# Designing a minibinder against phosphohistidine phosphatase

The target is a phosphohistidine phosphatase from the Terrabacteria group, an enzyme that removes phosphate from histidine. The site is built largely from loops and mixes basic side chains with aromatic rings and prolines.

Target sequence: MRTIILLRHGKSSWSDPTLADLDRPLAPRGERASQRIAKYIRQKKIRPALVLCSPSLRTRQTLEAIESSLGKQSVIELEPQLYAASEGELLQRLQALPESVDSVMLIGHNPGLHELARTLASRGDELPQLEEKFPTGALATLVVDSESWAALGPGDAELVDYVVPRQLG

Starting minibinder, 80 residues: GKEPFREAGREIKRAVRLYNANKHKMSEEERDETEDTLEDLILDLISAFRRYIKARGESEEDPENKEILDFIKNLPYFHQ

Co-folded model of the target and the binder:
């Protein structure tokens, strides 16, 4: 069984106009939302074998908030190519995963993450909600039906969990 | 050519400036939606430009391409 977990970084700050986009941090409420997602990850025992995180500050801060909830077994890598990645680039990255990896979390950005989720997910109770939006801090879990990572394509996944921070206290 | 990407970048820069000037008049929900839209526009422009230069057989490290990418990635918040 292959699992893809998609996490959009928490709400980013626009308070410092001198910062480049790569260097924009989480807003305080984005940090709080990330902590709520961290609790959810712990409670649901979401334990990806591999975590690929965009190198931007806001994605790294989101990772920092959830890292202890992922357990000790996850391999965590910063991936420059995730920053501003298109859906196609994200799909290619997933297709390149070693078959020994059975679960991966991508911590990244829209529109690429949202488009990837829409492309892959063909069923699931919360599919209409996912198709409508993928807001900051949203977490989606996709279970893959394809025979391999290399064969992964459109419609090959079931959305088995979808949560947004607003739904978490 | 590449001028449309530069123009789109300048339009996003103007939109950020206008948002900063007017955000005190907006509800929290309106600010969130606007900020999310601006972030998505910046990232979409980066992605579109990367696809454009790749289709031309060019590198992100070519001087003009690097300049344009740096401009888009460093779209500053405008001072009021």
């Amino acid at each position: 069984m292959r699992t893809i977990i998609l996490l959009r970084h928490g709400k980013s700050s626009w308070s410092d106009p001198t910062l480049a986009d790569l260097d924009r941090p989480l807003a305080p409420r984005g940090e709080r939302a990330s902590q709520r997602i961290a609790k959810y990850i712990r409670q649901k025992k979401i334990r990806p074998a591999l975590v690929l995180c965009s190198p931007s500050l806001r994605t790294r801060q989101t990772l920092e908030a959830i890292e202890s909830s992922l357990g000790k077994q996850s391999v965590i890598e910063l991936e420059p190519q995730l920053y501003a990645a298109s859906e196609g680039e994200l799909l290619q990255r997933l297709q390149a995963l070693p078959e020994s990896v059975d679960s991966v979390m991508l911590i990244g950005h829209n529109p690429g993450l949202h488009e990837l989720a829409r492309t892959l997910a063909s069923r699931g109770d919360e599919l209409p909600q996912l198709e409508e939006k993928f807001p900051t801090g949203a977490l989606a879990t996709l279970v893959v039906d394809s025979e391999s990572w290399a064969a992964l394509g459109p419609g090959d996944a079931e959305l088995v969990d979808y949560v947004v921070p607003r739904q978490l206290g | 050519g590449k001028e449309p990407f530069r123009e789109a970048g300048r339009e996003i820069k103007r939109a950020v400036r206008l948002y900063n000037a007017n955000k005190h008049k907006m509800s929290e929900e309106e600010r969130d939606e606007t900020e999310d839209t601006l972030e998505d526009l910046i990232l979409d422009l980066i992605s579109a430009f990367r696809r454009y230069i790749k289709a031309r057989g060019e590198s992100e490290e070519d001087p003009e391409n690097k300049e344009i990418l740096d401009f888009i990635k460093n779209l500053p918040y405008f001072h009021q």

Every structure and binding effect here is a presumably sensible estimate from a structure prediction model, and none is measured.

Binder helix 2 supplies most of the starting interface. Its acidic residues pair with target R8, K11, R29 and R58, while its L43 and I46 rest on target Y83 and A84. Helix 3 and the C-terminal tail also reach the target. Each round edits the reference, the best binder so far.

## Helix 2 and its polar contacts

Round 1 makes E39S, and predicted binding is weaker. Binder E39 hydrogen-bonds to target H9 and S12 and forms a salt bridge with R58, whereas serine only lies against target W14. The backbone bond from binder K73 to target D21 also disappears. Serine probably lacks both the reach and the charge for this polar pocket.

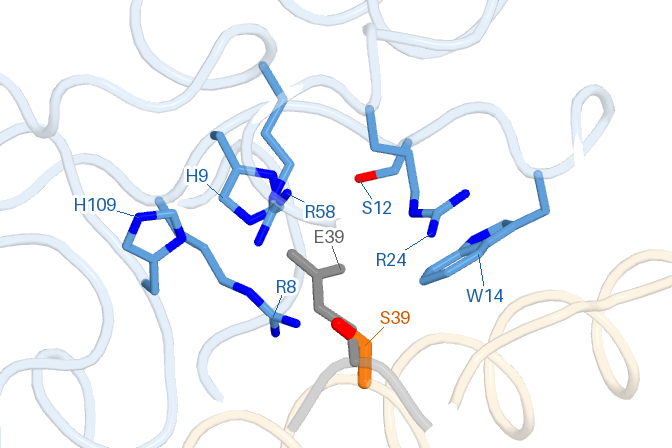
E39S near target H9, S12, W14 and R58, with the old side chain in gray, the new one in orange and target residues in blue. The close-ups each come from a single predicted structure, whose polar contacts are dashed; the description keeps to bonds found in a majority of the models.

Round 2 tries R50L, farther along helix 2, which is expected to hurt. The arginine donates a hydrogen bond to the backbone of target Y83, something a leucine side chain cannot do. Leucine finds no lasting partner, the binder shifts, and its E35, L43 and I46 each lose some packing.

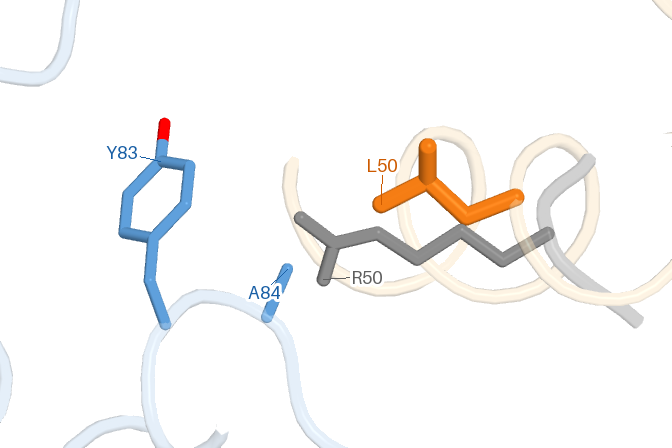
R50L beside target Y83 and A84.

In round 3, R50Q/R51N is predicted to bind more weakly. Glutamine gives up the bond to target Y83 and only grazes A84, while binder position 51 stays at the fringe. New contacts, including a salt bridge from binder K54 to target E89, do not compensate. As in round 2, binder L43 and I46 lose packing, so R50 may help seat the helix in the starting design, which remains the reference.

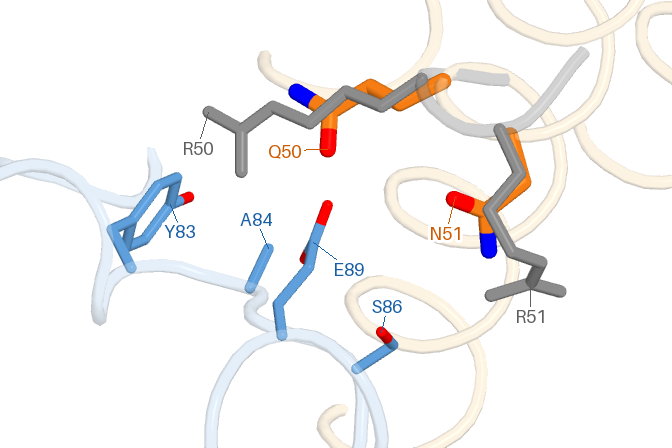
R50Q/R51N with target Y83, A84, S86 and E89.

## Helix 1 and the middle of helix 2

Round 4 places N20Y in helix 1 and is predicted to be advantageous. The asparagine has no stable contact with the target. Tyrosine lies against target W14 and P17 and hydrogen-bonds to the W14 backbone, so a large ring with a polar tip appears to suit this loop. In the binder's tail, F78 replaces Y77 against target P17. N20Y is carried forward.

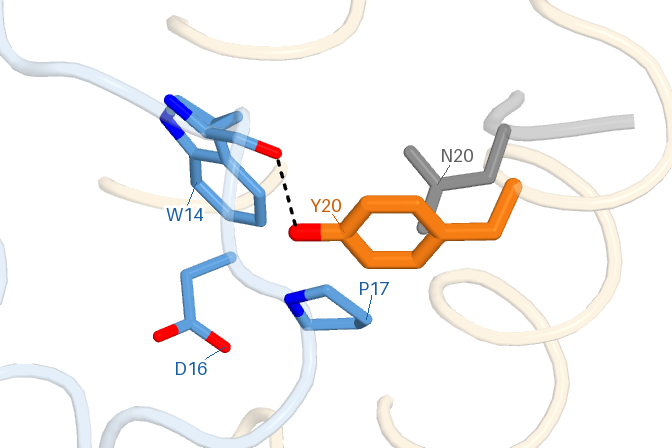
N20Y next to target W14, D16 and P17.

Round 5 combines D40Q/P76F, and predicted binding is stronger. On helix 2, position 40 trades a salt bridge with target R8 for packing against N110 and P111, and binder D36 switches from target K11 to R8, so that arginine keeps an acidic partner. In the tail, a loosely touching proline gives way to a phenylalanine resting on target P17. Either edit could be responsible, and both enter the reference.

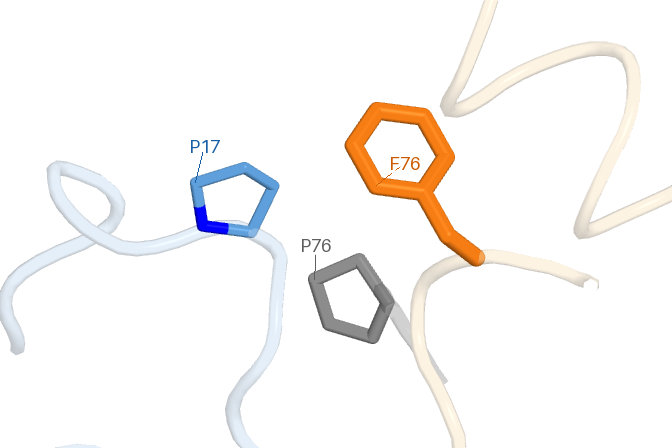
P76F at target P17, with the old binder overlaid on the new pose.

Round 6, L38R/L43A, is predicted to be severely damaging. Arginine at binder position 38 still lies against target W14, but alanine at 43 loses the leucine's contacts with target Y83, A84 and H109. The binder moves, and its E39 lets go of target H9 and R58. Losing a hydrophobic anchor is a plausible cause, although the added positive charge near a basic site may also matter.

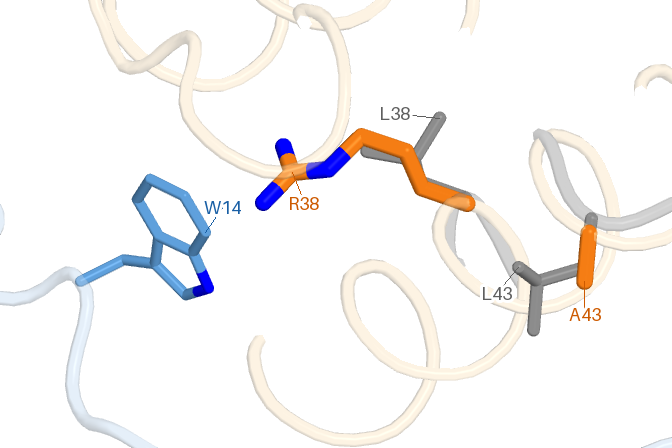
L38R/L43A with target W14, the old binder superposed on the new pose.

With Q40W/R51Y/F78R in round 7, predicted binding is about the same, and the reference stays. Tryptophan keeps the glutamine's contact with target P111 but not N110, and binder E39 loses its bond to target S12. Neither Y51 nor R78 of the binder settles against the target, which may be why such different side chains are accepted.

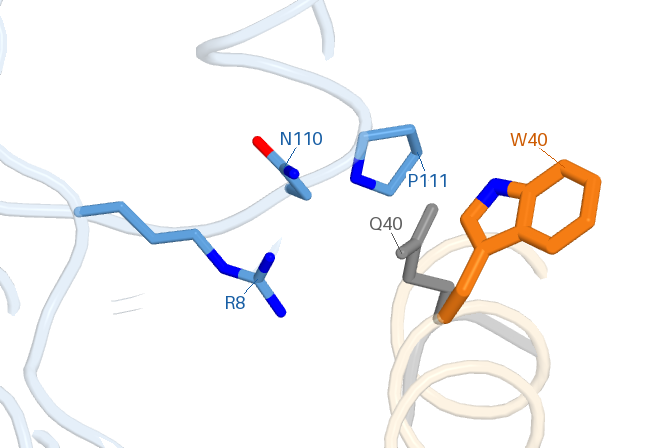
Q40W among target R8, N110 and P111.

## The tail and helix 3

Round 8 rewrites the tail with F76P/Y77S/F78V, and this variant is predicted to bind more tightly. Of the three aromatic residues, only F76 has a steady contact, with target P17. Afterwards, the restored proline sits against target W14, D21 and R24, serine touches target T18 and hydrogen-bonds to its backbone, and the valine backbone bonds to that of target P17. Binder V16 also reaches target W14.

Smaller side chains seem to let the tail lie close along the target loop, though no single edit can take the credit. This variant becomes the reference.

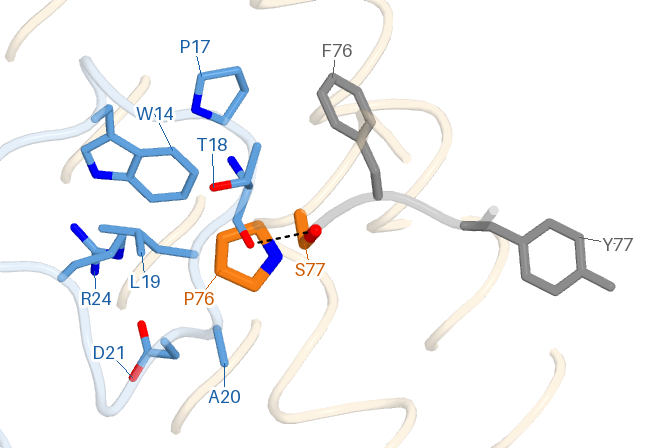
F76P and Y77S near target W14, P17, T18, D21 and R24, with the old binder overlaid on the new pose.

Round 9, Q40D/K73N/H79D, is predicted to be tolerated, with no clear gain. Aspartate at 40 exchanges packing on target N110 and P111 for a salt bridge with R8, while binder D36 returns to target K11. On helix 3, asparagine keeps the lysine's backbone bond to target D21 and adds hydrogen bonds to Y83 and the L22 backbone. Binder position 79 loses its hold on target P17 and T18. Gains and losses may cancel, and the edits are not kept.

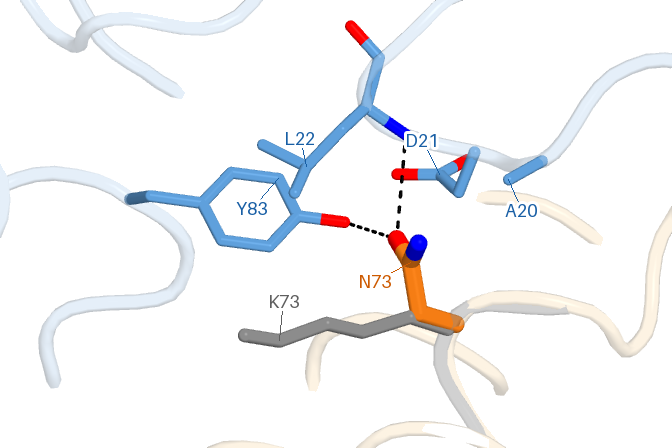
K73N with target A20, D21, L22 and Y83.

## The acidic face of helix 2

Round 10 introduces E39F/Q40M, and predicted binding is far weaker. Methionine covers target N110 and P111 much as glutamine does. Phenylalanine touches target S12, W14, D21, R24 and R58, but it cannot reproduce the glutamate's hydrogen bonds to H9 and S12 or its salt bridges, which in this reference reach both R24 and R58. The likely lesson is that filling a charged pocket does not replace pairing its charges.

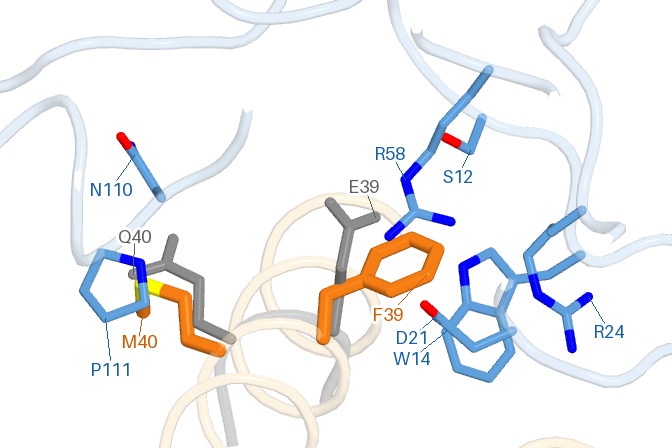
E39F/Q40M among target S12, W14, R24, R58, N110 and P111.

D36F/E39S, in round 11, is expected to hurt. Binder position 36 loses its salt bridge with target R8 and leans on K11 instead. Serine at 39 hydrogen-bonds to target W14 and R24, but the glutamate's network is gone. Removing two negative charges probably leaves this basic patch poorly matched, in line with round 1, although the separate cost of D36F is unknown.

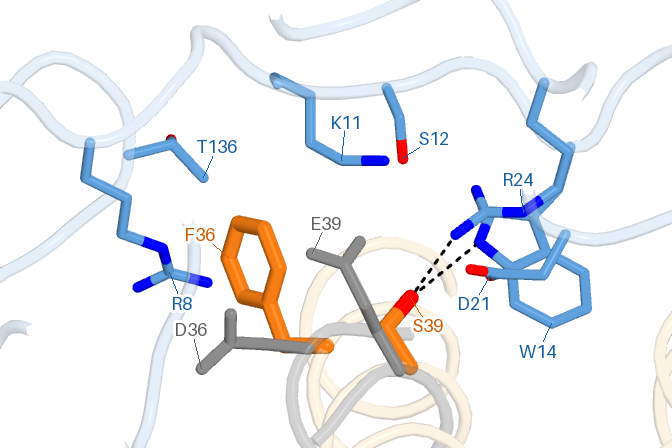
D36F/E39S near target R8, K11, S12, W14 and R24.

Round 12 makes E35N, which leaves predicted binding essentially unchanged. Asparagine still rests on target W14 but drops the salt bridge to K11, which binder D32 takes over. This charge seems dispensable, perhaps because a neighbouring acid can stand in. The reference keeps E35.

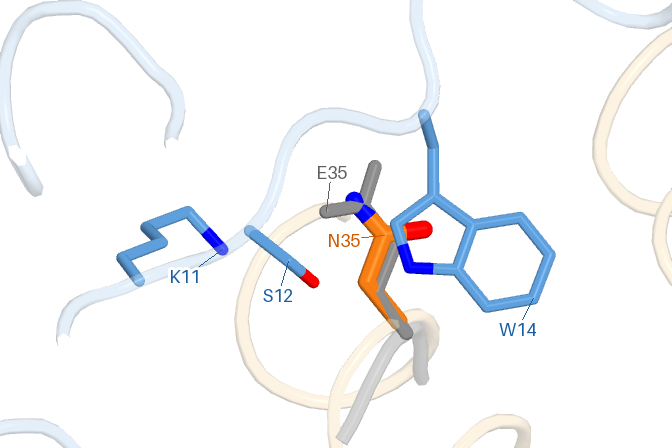
E35N beside target K11, S12 and W14.

## Around target W14, D21 and Y83

In round 13, Y20R/K73R is predicted to be tolerated, and the reference is unchanged. Arginine at binder position 20 preserves the bond to the target W14 backbone and the contact with P17, but no longer packs against W14. Reach and a hydrogen-bond donor may therefore matter more here than a ring. At binder position 73, the backbone bond to target D21 survives while packing on Y83 is lost, and binder S77 gains a bond to the backbone of target P17.

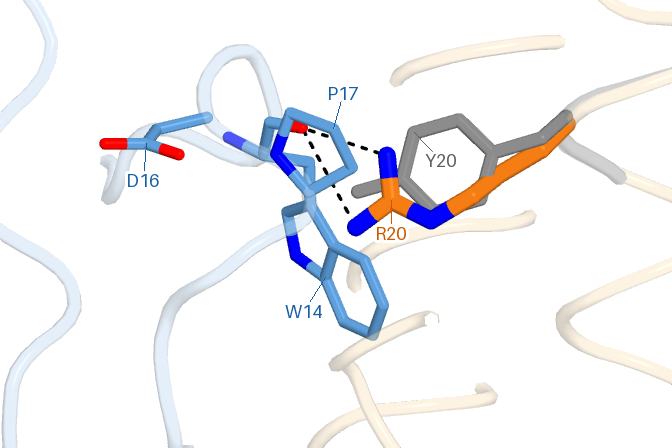
Y20R next to target W14, D16 and P17.

Round 14 reverses a charge with R50D and is predicted to bind about as well as the reference. Here binder R50 bonds to the backbones of target Y83 and A84, lies against A84 and pairs with E89. Aspartate does none of this, and binder K73 also leaves target Y83. The contacts do not explain the neutral result. The contrast with rounds 2 and 3 might reflect added support from helix 1 and the tail. The reference retains R50.

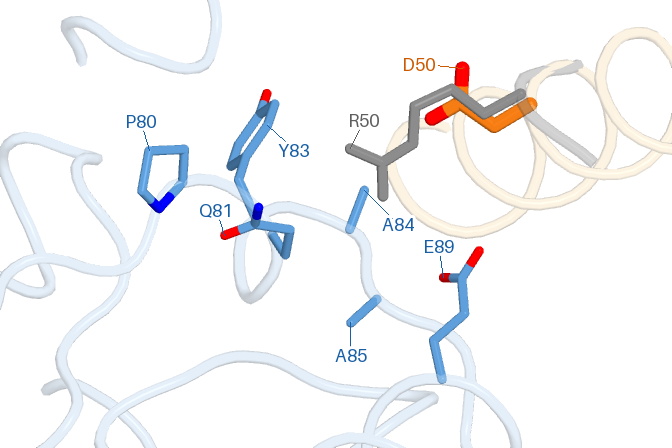
R50D with target Y83, A84, A85 and E89.

Round 15 pairs I42K/K73R, and predicted binding is weaker. On helix 2, I42 only brushes target W14. Lysine there forms a salt bridge with target D21 but also comes close to the positive R24. Binder R73 keeps the backbone bond to target D21 without packing on Y83. Elsewhere, binder V16 leaves target W14, and binder S77 loses its bond to target T18. Because K73R is tolerated alongside Y20R in round 13, I42K is the likelier cause, possibly through charge repulsion. Neither edit is kept.

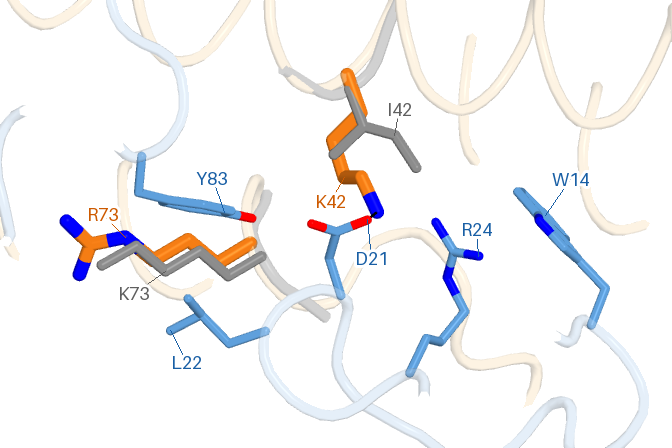
I42K/K73R among target W14, D21, L22, R24 and Y83.

## The interface as a whole

The best design is the round 8 variant, which differs from the start by N20Y/D40Q/Y77S/F78V. Its predicted binding is far stronger than that of the starting design, and its interface is modelled with confidence.

Final sequence: GKEPFREAGREIKRAVRLYYANKHKMSEEERDETEDTLEQLILDLISAFRRYIKARGESEEDPENKEILDFIKNLPSVHQ

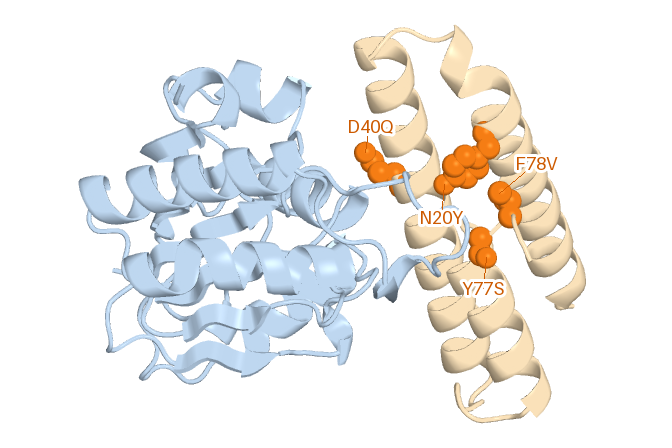
The whole final complex, with the target in pale blue, the binder in pale orange and side chains that differ from the start as orange spheres.

The predictions favor a binder anchored by helix 2. Its position 39 calls for glutamate, which reaches target H9, S12, R24 and R58, with nearby acids to meet target R8, K11 and R29. Hydrophobic side chains at binder positions 43 and 46 cover target Y83 and A84. Binder positions 35, 40 and 73 accept some variation, as does 50 in the improved design.

Along the target loop from W14 to T18, the predictions favor a long hydrogen-bond donor at binder position 20, either tyrosine or arginine, and a compact tail with proline, serine and valine at 76 to 78. They argue against serine or phenylalanine at binder position 39, against shrinking L43 while placing arginine at 38, and probably against lysine at 42, next to target R24.